# An antibody Fv against a Lachnospiraceae GIY-YIG homing endonuclease

Target endonuclease, possibly a single domain of the protein: MANWYKNLYVGETAKGRERKIRHQVNRGRFLPGLYLITYAANEKDQLDIIESRYLVQKRVRNTLPEIIGVAFGYQEALEIVREIAEEAFENTGDCDFRHFLQSNTPRQSSGASNL

Starting Fv: VH: EVQLVQSGAEVKKPGASVKVSCKASGYTFLRYNIYWVRQAPGQGLEWIGEIRPQNDGTNFNEKFKSRATLTVDTSTSTAYLELSSLRSEDTAVYYCARGKILRYWGQGTLVTVSS VL: DIQMTQSPSSLSASVGDRVTITCKASQNIMSKLAWFQQKPGKAPKGLIRSASTLQSGVPSRFSGSGSGTDFTLTISSLQPEDFATYYCQQYYSEPLTFGQGTKVEIK

Backbone model:
């Protein structure tokens, strides 16, 4: 059910657990200490960091933007955001992270299948 | 840690084609675009084009658009430049670089077009 | 296309000298300018991004300044290893374009 960025950013402590993370998140469940990096809900902000425990709320699940990254712990989530910022700047020469990520979205990121 | 390792020197006849490889390591290949730049003997630097490994998107300097082909093989983290209909003025060192600000460069590949 | 013009084309200086290289863009590029060093037989190496931001691992004797159309690279105290050709590059718009280079020779 969740929309996943094709080349997901995975925090160092989340590596090796990506399949489990996707499975739990797609079922509206959470893992302790798991954070999601998403596009911001509004068009002015770039990215949001969301603690996965809030996925138990149907309102949160139903409005969840595309998931860009996963991390265990808030500091690891901040490192992913920093990584995205550096990549955006090196590839485009500016800090429009949303535009960078959207212009590099793999072909045919349809909502037909996230699993 | 970031490395771009290019294929060896080439000697070609006018009218032939050349294919230069650029193997990337030390970073997530899909995260950064690959730029190609050349330098003729005793001359400055000239941008050829870019390729986005995430979606195979390309953008070219108009001067090269009809003769240059950029591809990637994501399974080997390798980018390729193919230049066709070679002329003596195509004699140059061909470089790959990572990202629009060209922070990291390959060692260069000398292509000599003998006529 | 944005034309990048460097001055001087070459210079000779002694170890310890202050060296200044200028780069002029044919139109406003804001601060979207990079500086590169290239030694004979080697690939270019990035020194400066965003007109004034030093790349990591680059000695602090290098500095960049300017915005709009006029940009400067400064080497505050020239060292023997600074013998090289220096290029500016704009990344404001495609095609990406480079200055013609400035060769710095040690007397």
């Amino acid at each position: 059910m969740a929309n996943w960025y094709k080349n997901l950013y995975v925090g160092e402590t989340a590596k090796g657990r990506e399949r489990k993370i996707r499975h739990q998140v797609n079922r509206g469940r959470f893992l302790p200490g798991l954070y999601l990096i998403t596009y911001a809900a509004n068009e002015k902000d770039q990215l949001d960091i969301i603690e996965s425990r809030y996925l138990v709320q149907k309102r949160v699940r139903n409005t969840l933007p595309e998931i860009i990254g996963v991390a265990f712990g808030y500091q690891e989530a901040l490192e992913i955001v920093r990584e995205i910022a550096e990549e955006a700047f090196e590839n485009t020469g500016d800090c429009d992270f949303r535009h960078f990520l959207q212009s590099n979205t793999p072909r045919q990121s349809s909502g037909a299948s996230n699993l | 840690e970031v490395q771009l390792v290019q294929s060896g020197a080439e000697v070609k006849k006018p009218g032939a084609s050349v294919k230069v490889s650029c193997k990337a390591s030390g970073y997530t290949f899909l995260r950064y675009n690959i730029y190609w730049v050349r330098q003729a003997p005793g001359q400055g630097l000239e941008w050829i084009g870019e390729i986005r490994p995430q979606n195979d998107g390309t953008n070219f300097n108009e001067k090269f658009k009809s003769r240059a082909t950029l591809t990637v093989d994501t399974s080997t983290s390798t980018a390729y430049l193919e230049l066709s209909s070679l002329r003596s003025e195509d004699t140059a060192v061909y470089y790959c670089a990572r990202g629009k600000i060209l922070r990291y460069w390959g060692q260069g590949t000398l292509v000599t077009v003998s006529s | 296309d944005i034309q990048m013009t460097q001055s001087p084309s070459s210079l000779s200086a002694s170890v310890g000298d202050r060296v200044t290289i200028t780069c002029k863009a044919s139109q406003n590029i804001m601060s979207k300018l990079a500086w590169f060093q290239q030694k004979p037989g080697k690939a270019p190496k990035g020194l400066i991004r965003s007109a004034s931001t030093l790349q990591s691992g680059v000695p602090s004797r290098f500095s960049g300044s300017g915005s709009g159309t006029d940009f400067t690279l400064t080497i505050s105290s020239l060292q023997p290893e600074d013998f090289a050709t220096y290029y500016c590059q704009q990344y404001y718009s495609e095609p990406l374009t480079f200055g013609q280079g400035t060769k710095v020779e040690i007397k």

## The site

The Fv sat against a helical stretch of the target running from E86 to T92, with further contacts on the target's loops at N7 to Y9 and N104 to R107. The helix presented acidic E86, E87 and E90, which heavy R31, R98 and R103 and light R49 met with salt bridges. Target F89 offered a hydrophobic surface to heavy I101, while CDR-H1 and CDR-H2 reached the loops.

All structures and changes in binding described here were computed, and none was measured experimentally. Residues are numbered sequentially along each chain, not by an antibody scheme, and each candidate was made from and compared with the best design so far.

## CDR-H1, between target N7 and the helix

Heavy L30→F was predicted to bind better and was carried forward. Leucine had only grazed target N7, whereas the larger ring rested against it. That fuller contact may have outweighed a cost nearby, where heavy Q54 lost its hydrogen bond to the target N104 backbone and its contact with target P106.

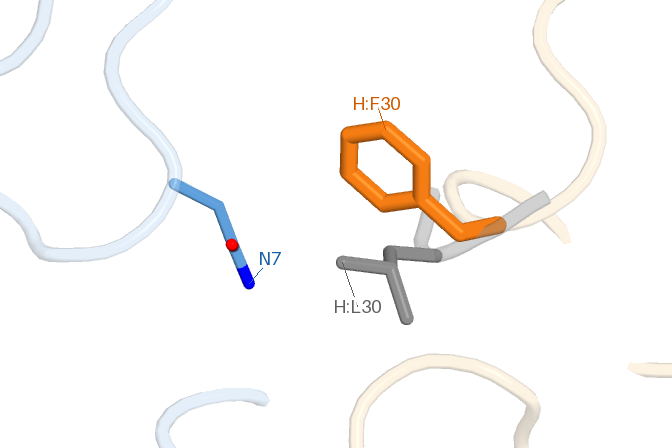
Heavy L30→F beside target N7, with the old side chain in gray, the new one in orange and the target's residues in blue. In every panel, a dashed line is a polar contact in that particular model; a bond that most other predictions lack is treated as absent in the text.

Heavy N33→E left predicted binding about the same, so asparagine stayed. Glutamate kept the hydrogen bond from its backbone to target N91 and also lay against that residue. Heavy N55 and I101 gained hydrogen bonds to the target backbone at T105 and E90, respectively, but these additions brought no clear benefit.

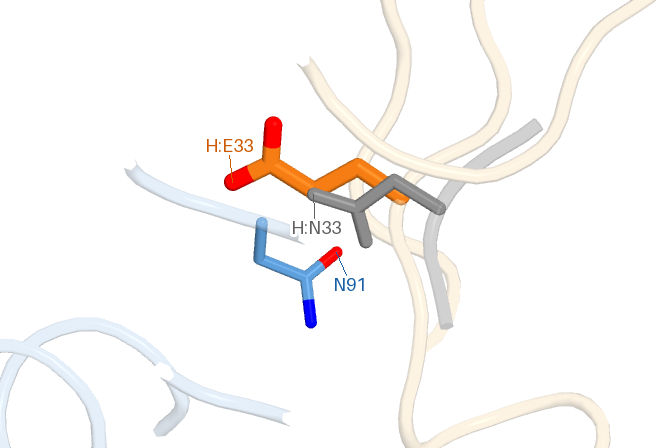
Heavy N33→E beside target N91.

Heavy F30→T gave a better predicted binder, and threonine replaced phenylalanine from here on. The ring's contact with target N7 gave way to a hydrogen bond from the heavy T30 backbone to target N104. Heavy R31 gained a hydrogen bond to target N7, and heavy R52 settled against target S103 and N104. The small polar residue may have helped by letting both binder loops seat more closely.

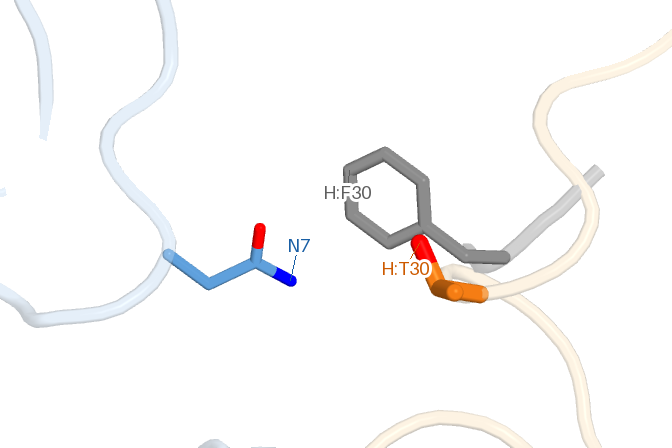
Heavy F30→T beside target N7.

With heavy Y32→R, the candidate was predicted to bind far more weakly. Tyrosine had lain across target E87, E90 and N91, and arginine formed salt bridges with the glutamates. Despite that charge match, heavy T30 and R52 lost their recently gained contacts around target S103 and N104. The ring's shape probably mattered more here than added positive charge.

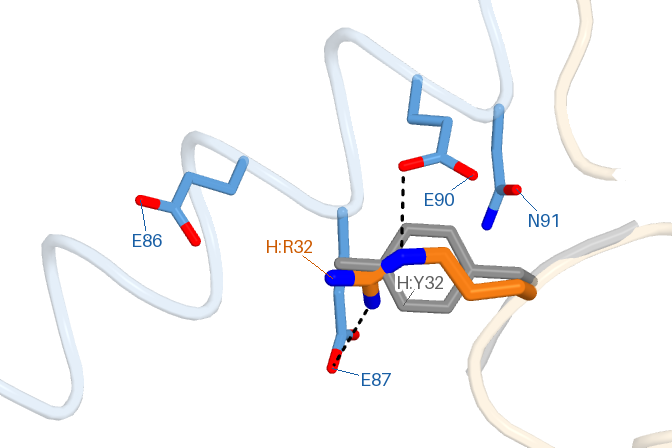
Heavy Y32→R with target E86, E87, E90 and N91.

## CDR-L3 and CDR-H3, around target E90 and G93

Light Y91→K was a poorer predicted binder. The tyrosine had covered target G93, whereas lysine found no lasting contact. Glycine leaves its backbone accessible, and a flat ring probably suited that surface better than a flexible, charged chain.

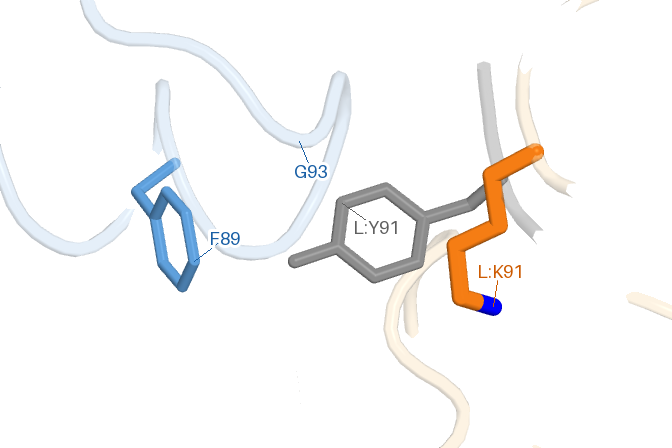
Light Y91→K with target F89 and G93.

Heavy R98→K was predicted to bind much worse. Lysine preserved the salt bridge with target E90, and heavy R52 even gained a hydrogen bond to target N104, so the contacts do not explain the drop. Arginine's broad, planar guanidinium may have held the carboxylate, or supported CDR-H3, in a way lysine could not.

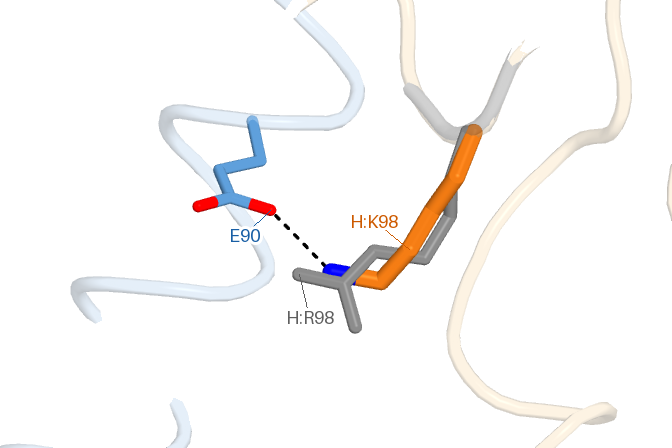
Heavy R98→K beside target E90.

Heavy R98→Y made a far poorer predicted binder. No reliable placement on the target emerged, leaving the new contacts unknown. Tyrosine could not supply the charge that had paired with target E90, although the lysine result suggested that the position needed arginine's geometry as well.

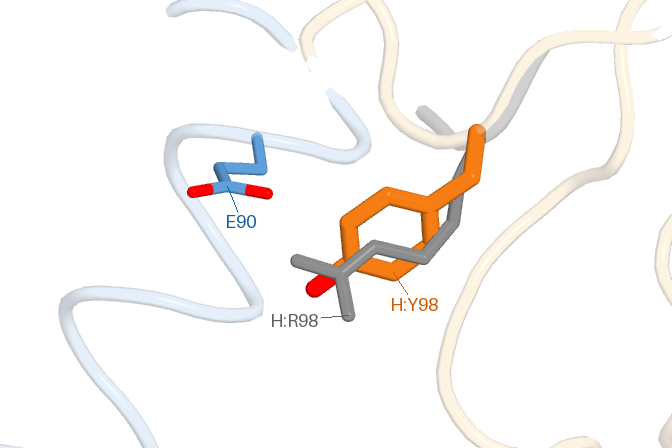
Heavy R98→Y, laid onto the earlier design's pose, beside target E90.

After heavy G99→D, the Fv was predicted to bind far worse. Glycine had only brushed target E90 and N91, and the mutant's position on the target was uncertain. Aspartate may have crowded this spot or strained the loop, besides bringing negative charge near the acidic helix.

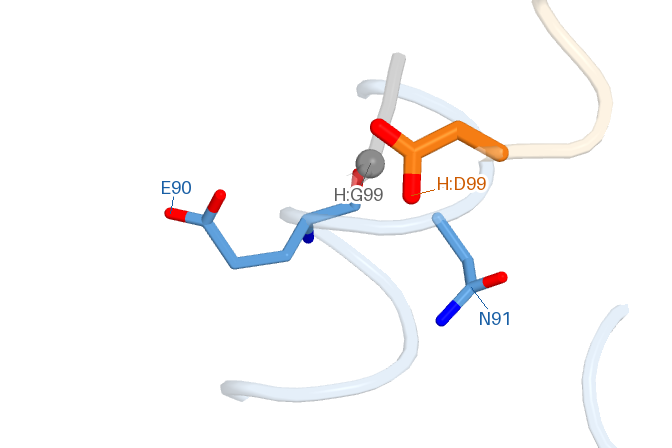
Heavy G99→D with target E90 and N91.

## CDR-L2 and CDR-H2, on the flanks

Light S50→L was predicted to bind more weakly. Leucine made fuller contact with target F89, which serine had scarcely reached, and heavy T30 gained a hydrogen bond to target N7. However, heavy R31 lost a hydrogen bond to that residue, and heavy R52 and Q54 came away from target N104 and T105, respectively. Extra bulk on this flank may have shifted the Fv away from the other.

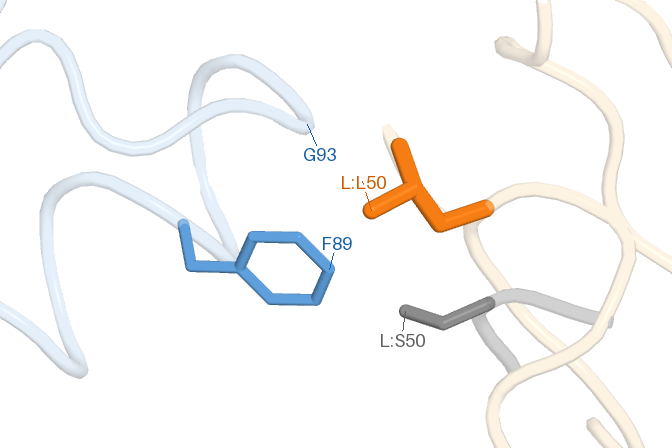
Light S50→L with target F89 and G93.

Heavy R52→L produced a much poorer predicted binder. Arginine had rested on target S103 and N104 and hydrogen-bonded to the S103 backbone. Leucine hardly reached that serine, and a salt bridge between heavy D56 and target R107 also disappeared. A shorter, nonpolar side chain seemed ill suited to spanning this polar gap.

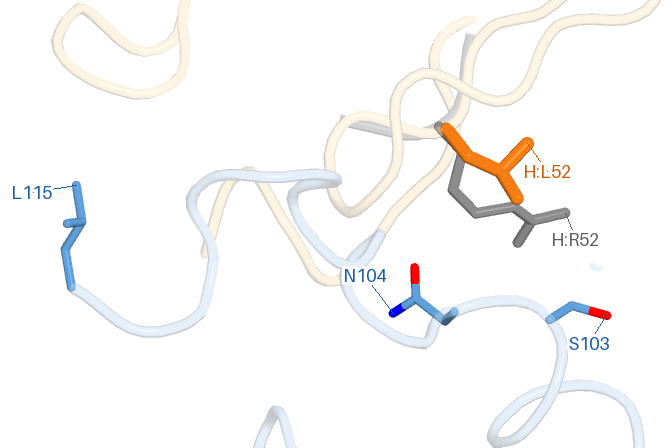
Heavy R52→L with target S103, N104 and L115.

## CDR-H1 and CDR-H3, along the helix

Heavy Y32→G was predicted to bind far worse. It removed the ring that had covered target E87, E90 and N91, and the complex could not be modelled with confidence. Together with the arginine result, this suggested that tyrosine both filled the space against the helix and helped keep CDR-H1 in shape.

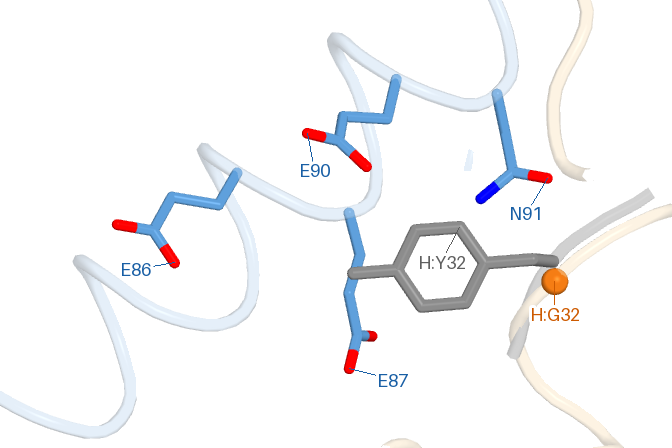
Heavy Y32→G with target E86, E87, E90 and N91.

The candidate carrying heavy I101→S was predicted to bind much more weakly. Isoleucine had pressed against target F89 and E90 and shared a backbone-to-backbone hydrogen bond with E90, while serine made only glancing contact with that glutamate. Heavy T30 and R31 lost hydrogen bonds too, so hydrophobic bulk here may have steadied the wider interface.

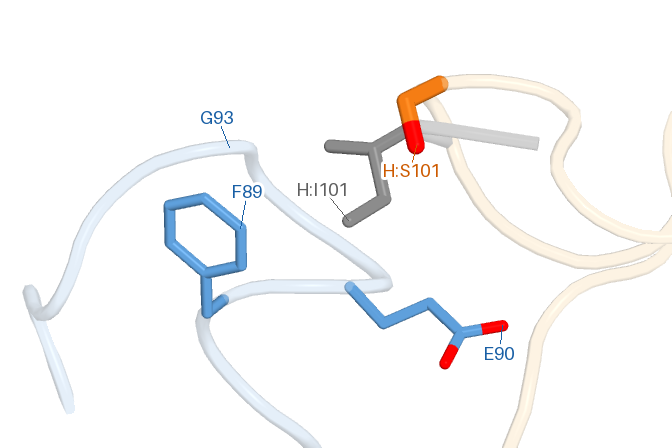
Heavy I101→S with target F89, E90 and G93.

Heavy R31→Q was a far poorer predicted binder. Arginine had hydrogen-bonded to the target backbone at N7 and L8 while lying against target Y9 and E87, linking the loop to the helix. The mutant gave no dependable structure of the complex, but shorter, neutral glutamine plausibly lacked the reach and donor groups for that role.

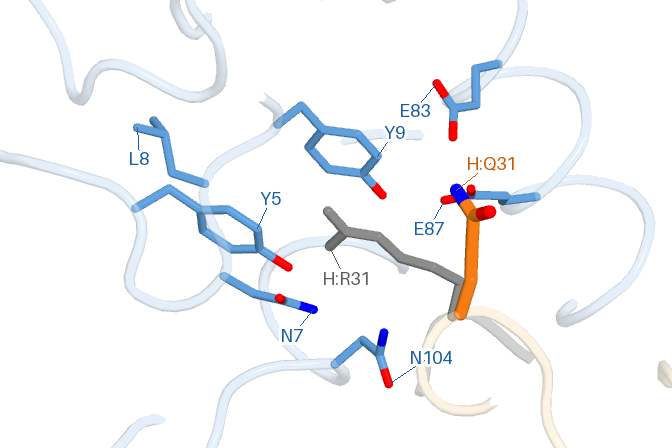
Heavy R31→Q, laid onto the earlier design's pose, with target Y5, N7, L8, Y9, E83, E87 and N104.

With heavy G99→H, the Fv was predicted to bind much worse. An imidazole replaced the glycine that had skirted target E90 and N91, and the bound arrangement was unclear. Since histidine and aspartate both fared badly, limited room or a need for glycine's backbone flexibility seemed a likelier cause than charge alone.

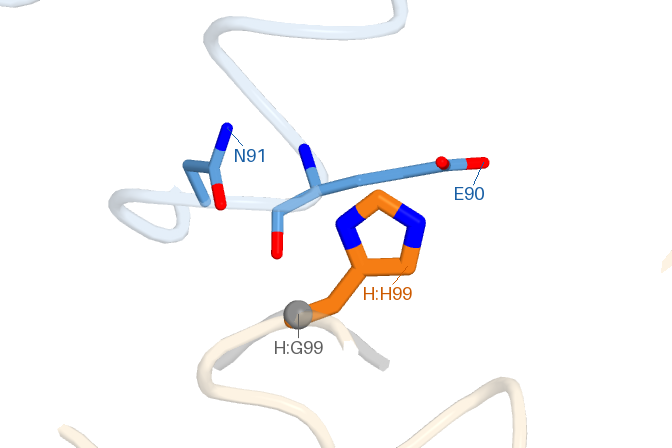
Heavy G99→H with target E90 and N91.

Heavy Y104→K was predicted to bind worse. Tyrosine had been at the edge of contact with target E90, and lysine had no consistent target partner. So small a contact change explains little, though the ring may have supported the base of CDR-H3.

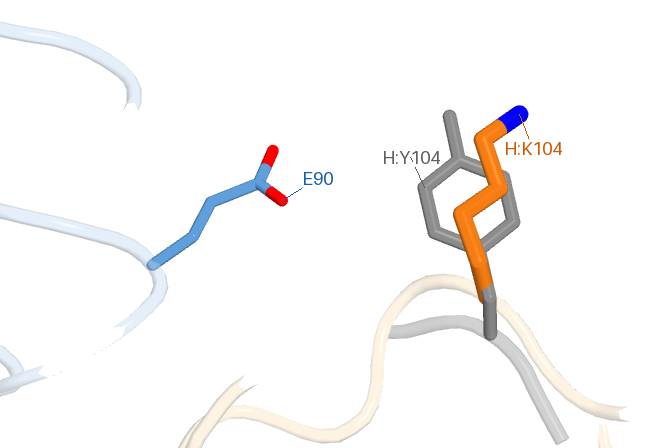
Heavy Y104→K beside target E90.

## CDR-H2, between the target loops

Heavy Q54→I was predicted to bind more tightly and joined heavy T30 in the best design so far. Isoleucine touched the same target residues as glutamine: N7, N104, T105 and P106. With no new partner to account for the gain, one possibility was that a less flexible, nonpolar side chain fitted better against the proline and the neighbouring carbon atoms.

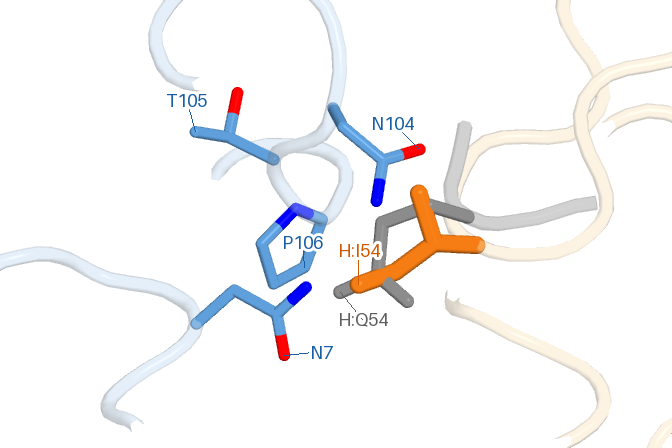
Heavy Q54→I with target N7, N104, T105 and P106.

## The heavy chain at target E90 and N91

Heavy R103→F gave a poorer predicted binder. The salt bridge to target E90 was lost, phenylalanine made no stable contact in its place, and heavy I101 stopped resting against that glutamate. This acidic patch apparently favored a cation over a hydrophobic ring.

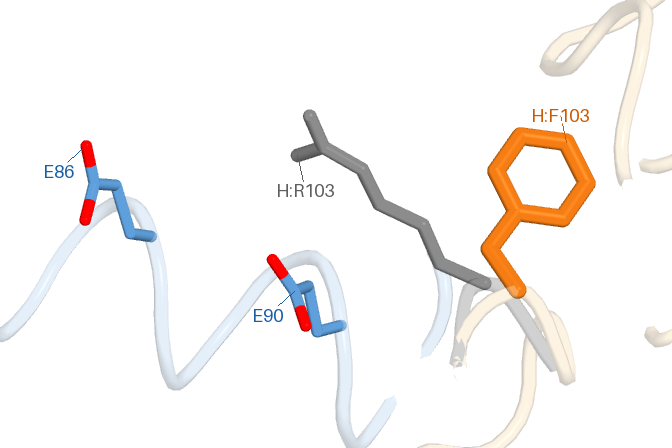
Heavy R103→F with target E86 and E90.

Heavy N33→Y was predicted to bind better and was kept. Its backbone still hydrogen-bonded to target N91, while the ring lay against target N91 and F100. Glutamate had also covered N91 without benefit, in an earlier background, so reaching aromatic F100 was the likelier source of the gain. It came despite heavy R52 losing its contacts with target S103 and N104.

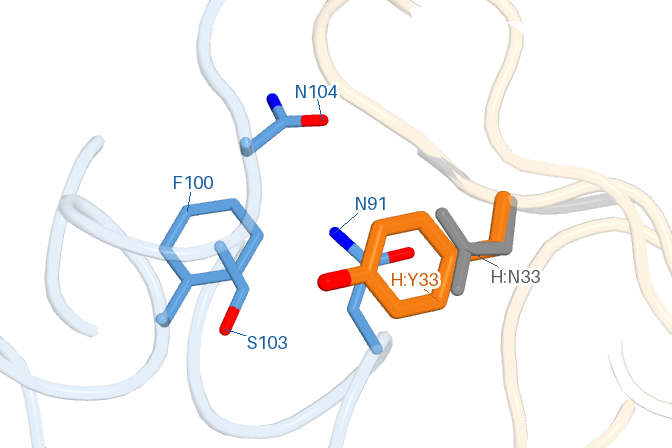
Heavy N33→Y with target N91, F100, S103 and N104.

## The whole interface

The best design overall carried heavy L30→T + N33→Y + Q54→I and was predicted to bind far better than the starting Fv, with a confidently modelled interface.

Final Fv: VH: EVQLVQSGAEVKKPGASVKVSCKASGYTFTRYYIYWVRQAPGQGLEWIGEIRPINDGTNFNEKFKSRATLTVDTSTSTAYLELSSLRSEDTAVYYCARGKILRYWGQGTLVTVSS VL: DIQMTQSPSSLSASVGDRVTITCKASQNIMSKLAWFQQKPGKAPKGLIRSASTLQSGVPSRFSGSGSGTDFTLTISSLQPEDFATYYCQQYYSEPLTFGQGTKVEIK

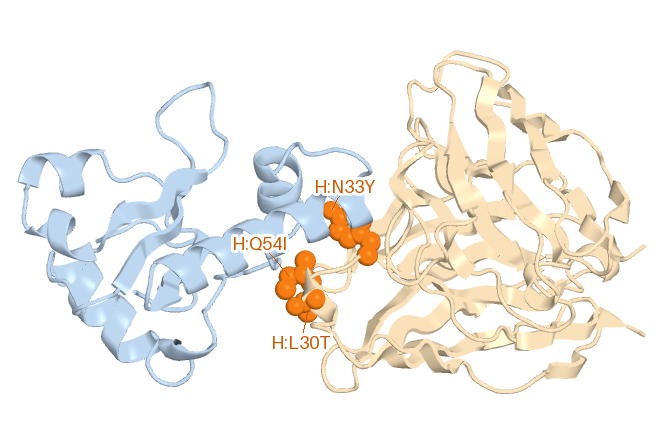
The final complex, with the target in pale blue, the binder in pale orange and the side chains that differ from the start as orange spheres.

## What this target wants from a binder

The predictions favored an interface centred on target E90, with arginines at heavy 98 and 103 pairing with its charge and the heavy K100 and I101 backbones bonding to its backbone. Around that centre, they favored hydrophobic bulk at heavy 101 against target F89, tyrosine at heavy 32 across the helix, and tyrosine at light 91 over target G93. Arginine at heavy 31 tied the helix to the target's N7 loop.

The predicted gains came from small, polar threonine at heavy 30, branched isoleucine at heavy 54 beside target P106, and an aromatic ring at heavy 33 reaching target F100. Arginine was preferred to leucine at heavy 52, though that comparison preceded heavy Y33.

The predictions argued against adding a side chain at heavy G99, placing leucine at light 50, or replacing tyrosine with a basic residue at heavy 32, heavy 104 or light 91. Matching the target's charge was not enough, as lysine at heavy 98 showed. They favored side chains whose shape, as well as chemistry, suited their part of the site.